Side-chain chemistry of a minibinder against a DUF1492 domain-containing protein

A long, mostly helical surface poses an awkward chemical problem when its oily side chains lie among charged ones. Covering the oily patches releases water, but covering a charge is costly unless something replaces the water around it. That was the problem on this DUF1492 domain-containing protein, and the starting design was a minibinder of 66 residues folded into two helices. All the structures and binding outcomes here were computed, not measured.

The target had this sequence: MADTEYERYRYDQARAYLEHVRALSCRTAALRAEVEAQRELADGVKAMGYGGRGSSGAQPDRMAETVARLQELVEGYCTELAAYVAEQEAAHERVRLMERPEHVRAITSYYLLGRTWERVCVDMGYTWDGMMALRRRAVTAFYDVMPTEWRDPRHPAV

The binder started from this one: MSEFEKWRKEQANEVKDALNDLIGDTKDVVDAFQEVLGDEYEDAFDDLQDKLSSAEEKVNDTVDSI

Every mutation was in the binder, and each variant was built on and compared with the best design up to that point, which I will call the parent.

We begin in the first helix with I23->W, at an isoleucine that rested against the target's L81. The prediction was that this greatly impaired binding. The tryptophan kept L81 and reached the target's Y77, but binder Q11 lost its hydrogen bond to target R115, and binder D25 its salt bridge to target R39. The bulky ring may have nudged the helix away from those polar partners.

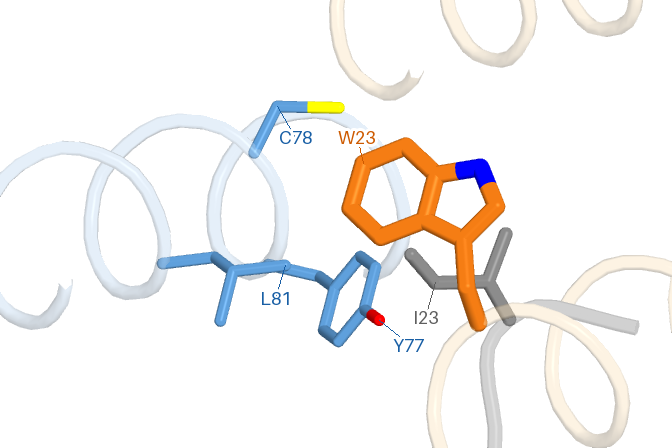
I23->W is shown with the old side chain in gray, the new one in orange, and target residues Y77, C78 and L81 in blue. Throughout, dashed lines are the polar contacts of just the one model drawn; some don't hold up in repeat predictions, and the text doesn't count them.

The next variant combined F4->Q, E5->K and L19->V. The phenylalanine lay against the target's V104 and R105, the glutamate had no regular partner, and the leucine touched target Y84. This binder was predicted to bind far more weakly than the parent. The glutamine only grazed target P101 and V104, the lysine found no lasting contact, and the valine met target L81, Y84 and V85. Binder Q11 again lost its hydrogen bond. With the mutations made together, none could be singled out.

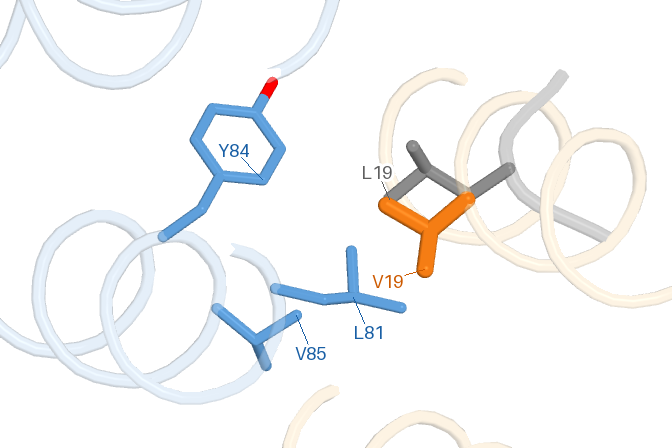
L19->V is shown beside target residues L81, Y84 and V85.

Then came F4->Q alone, removing the same ring from the target's V104 and R105. With it in place, the binder was expected to outbind the parent, and it became the new parent. The glutamine lay against target P101 and V104 and hydrogen-bonded to the P101 backbone, which a phenylalanine side chain cannot do. Binder R8 also gained a hydrogen bond to target H92. These bonds may explain the gain, and the preceding loss evidently required E5->K, L19->V or both.

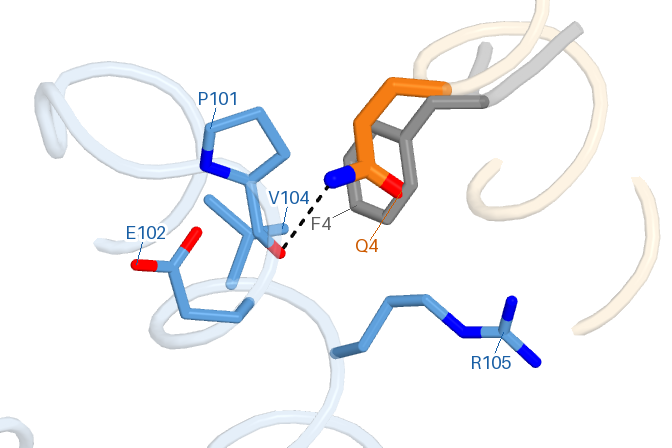
F4->Q is shown with target residues P101, E102, V104 and R105.

F33->Y added a hydroxyl to a ring seated among the target's L41, A42, T66 and L70. The modelled interaction kept about the strength of the parent, so the mutation was not retained. The tyrosine hydrogen-bonded to target Q38 but left L41, and binder L37 and F45 lost touch with target T66 and L70, respectively. A polar gain plausibly offset some lost packing.

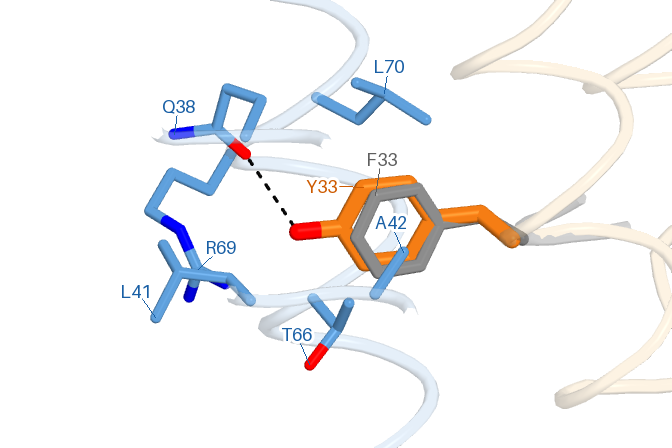
F33->Y is shown among target residues Q38, L41, A42, T66 and L70.

V36->I enlarged a valine that touched the target's V45 and Y50. In the prediction it had essentially no effect on binding, and the parent stayed. The isoleucine kept V45 and met target A42 and K46 in place of Y50, apparently an even exchange.

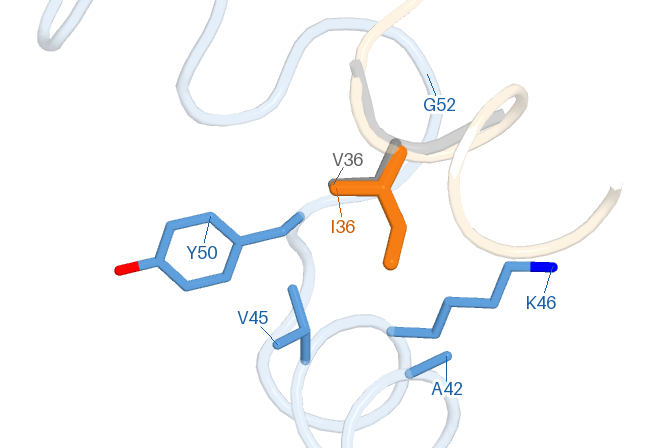
V36->I is shown near target residues A42, V45, K46 and Y50.

A18->D put an acid where alanine had only brushed the target's R32. The computed consequence was preserved binding, and the alanine stayed. The aspartate made a hydrogen bond with R32 involving the backbone, but no salt bridge appeared. Merely placing opposite charges near each other seemed to add little.

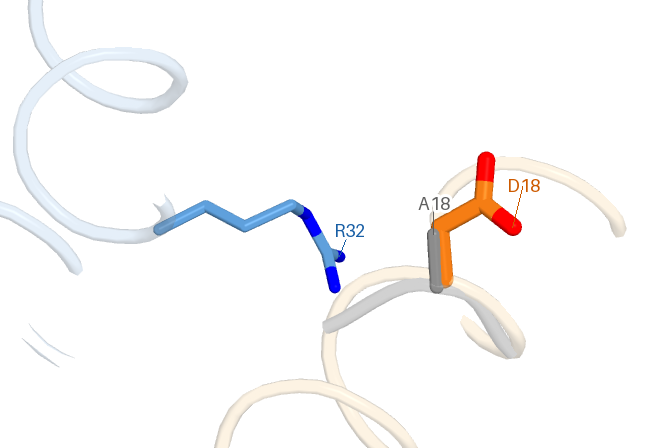
A18->D is shown beside target residue R32.

L22->K replaced a leucine nestled against the target's L31, R32 and V35. Binding was predicted to be severely impaired, and the variant was dropped. The binder could not be placed reliably, so there were no new contacts to interpret. A likely reason is that lysine brought a positive charge into a greasy patch, next to an arginine that would repel it.

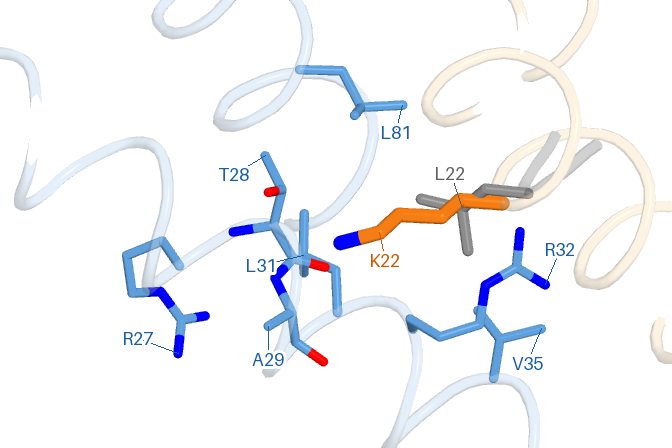
L22->K is overlaid on the parent's pose, near target residues T28, L31, R32 and V35.

L37->I, Y41->L and F45->Y arrived together, around the loop between the binder's helices. On the target, the leucine touched M63 and T66, the tyrosine M63, A64 and V67, and the phenylalanine V67 and L70. This binder was expected to bind much more weakly than the parent and was set aside. Its position on the target was uncertain. Reshaping these neighbors at once may have spoiled their shared fit, but no single cause was isolated.

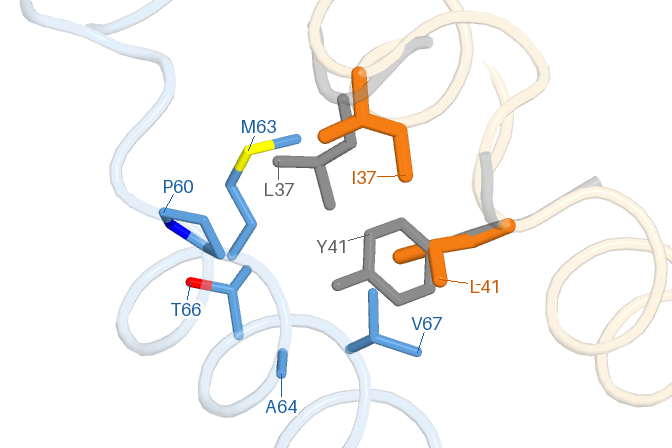
Y41->L and L37->I are overlaid on the parent's pose, with target residues M63, A64, T66 and V67.

In the second helix, K51->L replaced a lysine that formed a salt bridge with the target's E75. With leucine in place, the modelled binder fell far short of the parent, so lysine stayed. The leucine touched target C78, but the salt bridge was gone, as were the distant hydrogen bonds from binder Q4 and R8. The charge pair may have helped hold the whole binder in register.

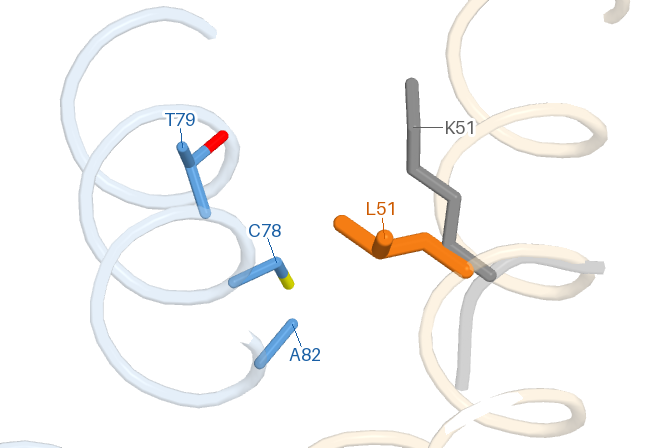
K51->L is shown near target residues C78, T79 and A82, with the parent overlaid on the variant's pose.

Another variant combined R8->L, T26->I and F33->Y. The arginine hydrogen-bonded to target H92 but lay against the like-charged target R96. The threonine touched target Y77, and the phenylalanine sat among target L41, A42, T66 and L70. The predicted interaction gained strength over the parent, and all three mutations were carried forward.

The leucine now lay against target V104 and T108, the isoleucine spanned target V35 and Y77, and the tyrosine kept A42, T66 and L70. Binder Q4 gave up its hydrogen bond to target P101, while the backbone of binder I66 gained one to target R96. Since F33->Y alone had been neutral, relief of charge repulsion and added nonpolar contact were plausible explanations, though neither was tested separately.

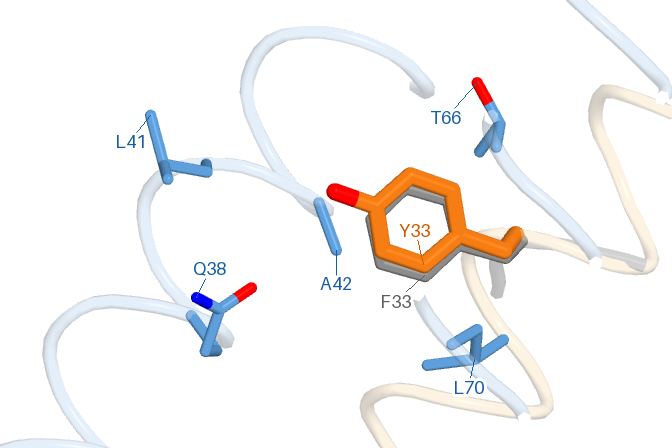
F33->Y is shown with target residues Q38, L41, A42, T66 and L70.

Y33->K then exchanged that ring, lying against the target's A42, T66 and L70, for a flexible, charged chain. It appeared to impair computed binding greatly and was not kept. The binder adopted a different pose, with the lysine against target M63. Both phenylalanine and tyrosine had been accommodated here, so this patch probably needed a broad, largely nonpolar side chain.

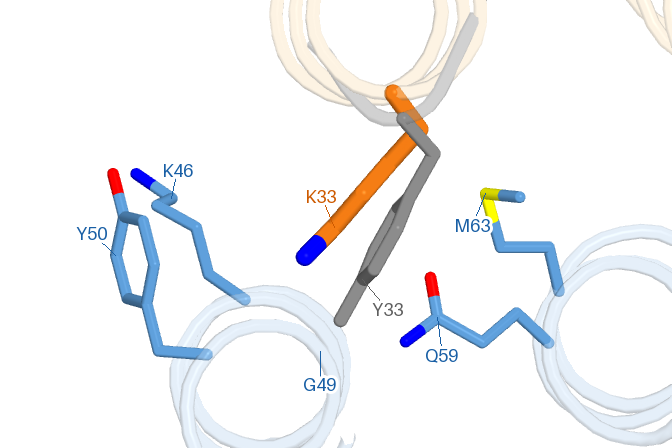
Y33->K is shown near target residues K46, Y50, Q59 and M63, with the parent overlaid on the variant's pose.

L19->F enlarged the leucine that touched the target's Y84. The predicted consequence was weakened binding, and leucine stayed. The ring reached target T28, L81, Y84 and V85, but binder V15 lost Y84 and binder A55 lost target C78. Its bulk may have propped the surfaces apart. As in the earlier valine variant, touching more residues from this position did not mean a better fit.

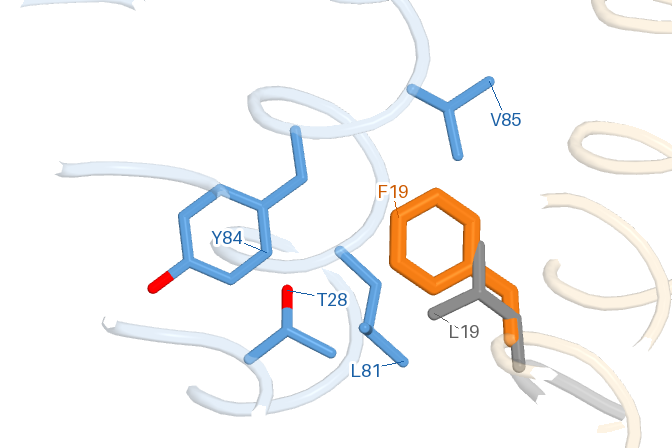
L19->F is shown among target residues T28, L81, Y84 and V85.

E5->D shortened a glutamate that, in this parent, formed a salt bridge with the target's R96. By the prediction, it probably made no difference to binding, and the parent was unchanged. Aspartate made the same bridge, suggesting that either length could deliver the charge.

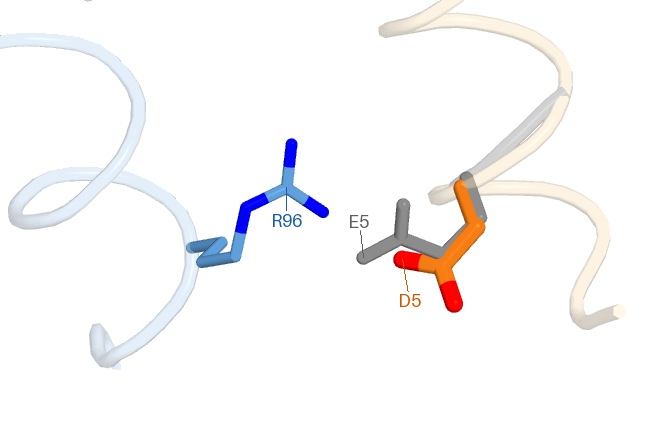
E5->D is shown beside target residue R96.

A32->Q lengthened an alanine that skimmed the target's A42 and D43. This binder was computed to bind about as strongly as the parent and was not adopted. The glutamine settled against A42 and hydrogen-bonded to D43, while binder V36 lost target Y50. The new bond may have done little more than replace bonds to water.

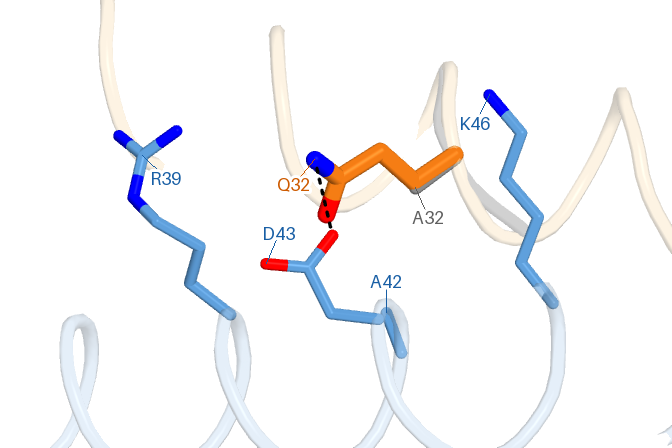
A32->Q is shown with target residues R39, A42, D43 and K46.

V15->I, D28->E and Y41->V were made together. The valine touched target Y84, the aspartate scarcely reached target R39, and the tyrosine covered target M63, A64 and V67, hydrogen-bonding to the A64 backbone. With these in place, the binder was predicted to match the parent, which stayed. The isoleucine added target Q88 and L113, the glutamate formed a salt bridge with R39, and the new valine kept M63 and V67 but lost A64. Gains and losses may have cancelled.

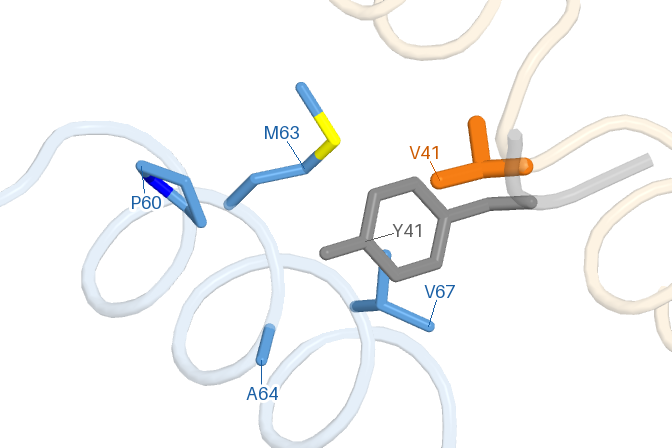
Y41->V is shown near target residues P60, M63, A64 and V67.

V29->I, A32->N and V36->S changed successive turns of the first helix. Binder V29 touched target Q38 and R39, the alanine grazed target A42 and D43, and binder V36 lay against target V45, K46 and Y50. The modelled interaction kept the parent's strength, and nothing was carried forward. The isoleucine added target V35, while the asparagine and serine made only glancing contacts. Extra packing at position 29 perhaps made up for less at 36.

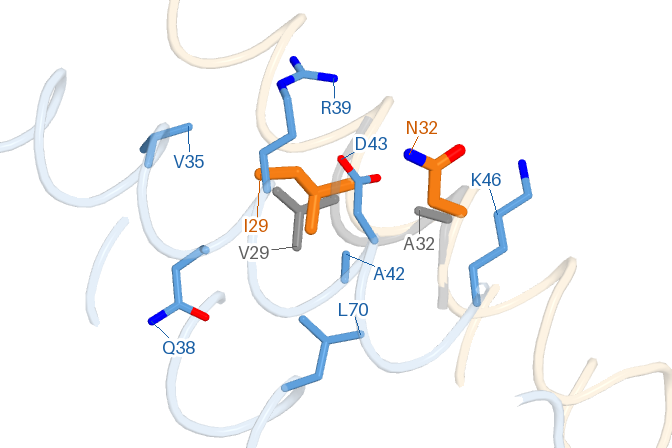
V29->I and A32->N are shown with target residues V35, Q38, R39, A42, D43 and K46.

E14->D, D28->H and A55->F formed another combination. The original acids lay at the fringes of target R115 and R39, respectively, and the alanine touched target C78. The set appeared to have no effect on predicted binding and was left behind. The new aspartate had no consistent partner, the histidine stayed marginal, and the phenylalanine spread over target C78, L81 and A82. Binder I23 lost L81, however, and binder D25 lost its salt bridge to target R32, possibly offsetting the added contact.

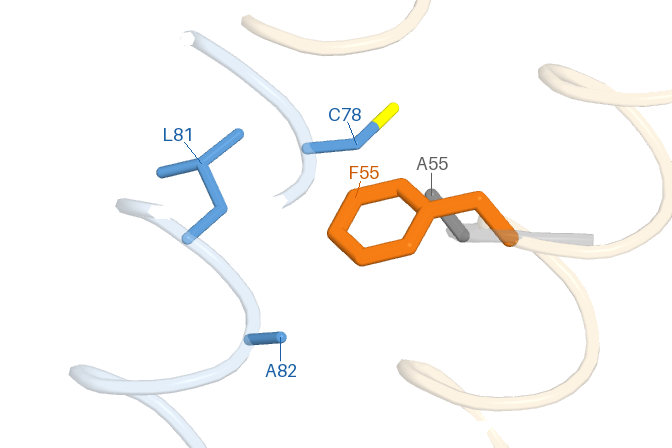
A55->F is shown beside target residues C78, L81 and A82.

S65->H replaced a serine that hydrogen-bonded to the target's E89. The expected consequence was preserved binding, and serine stayed. The histidine only brushed E89, while binder I66 picked up target Q88. So close to the end of the chain, the lost hydrogen bond was probably worth little.

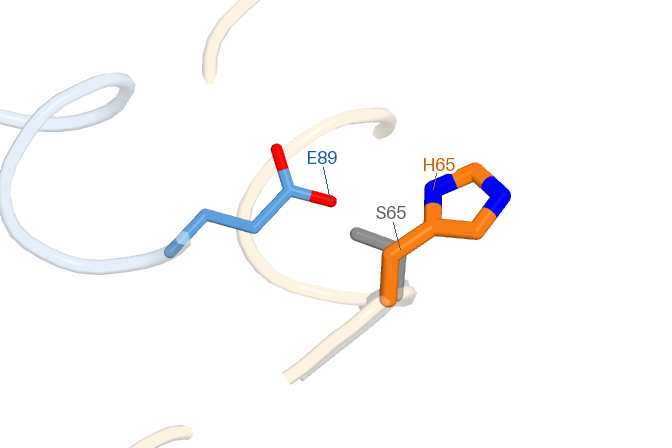
S65->H is shown beside target residue E89.

The best design overall therefore carried F4->Q, R8->L, T26->I and F33->Y, and it was predicted to bind far better than the starting design.

Its sequence was: MSEQEKWLKEQANEVKDALNDLIGDIKDVVDAYQEVLGDEYEDAFDDLQDKLSSAEEKVNDTVDSI

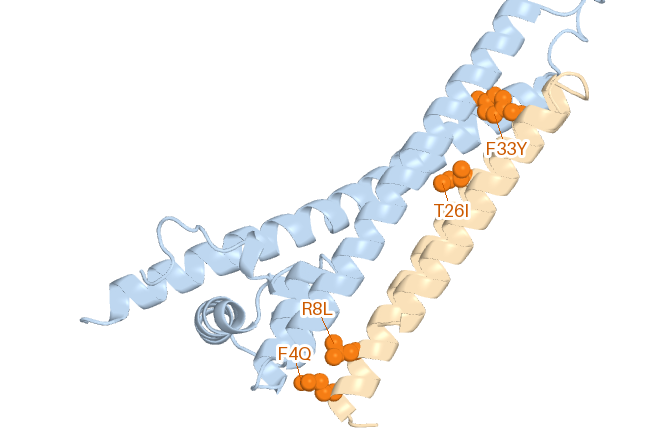
The whole final complex is shown with the target in pale blue, the binder in pale orange, and the side chains that differ from the start as orange spheres.

So what did this target want from a binder? The predictions favored a long nonpolar face with side chains of well-matched size. In the middle, binder L19, L22, I23 and I26 offered medium aliphatic groups to the target's L31, V35, Y77, L81 and Y84. Toward the loop, they favored phenylalanine or tyrosine at binder position 33, with binder L37, Y41 and F45 covering the target's M63, V67 and L70. Near the binder's amino terminus, they preferred glutamine to phenylalanine at position 4 and, as part of a combination, leucine to arginine at position 8.

Alongside that face, the favored design paired opposite charges, with the clearest case being binder K51 and target E75. Either acid served at binder position 5, while extra polar contacts from positions 18, 28 and 32 brought no evident gain. What the predictions argued against was lysine at binder positions 22 or 33, large rings at 19 or 23, reshaping the residues around the loop all at once, and trading the salt bridge at 51 for a nonpolar contact.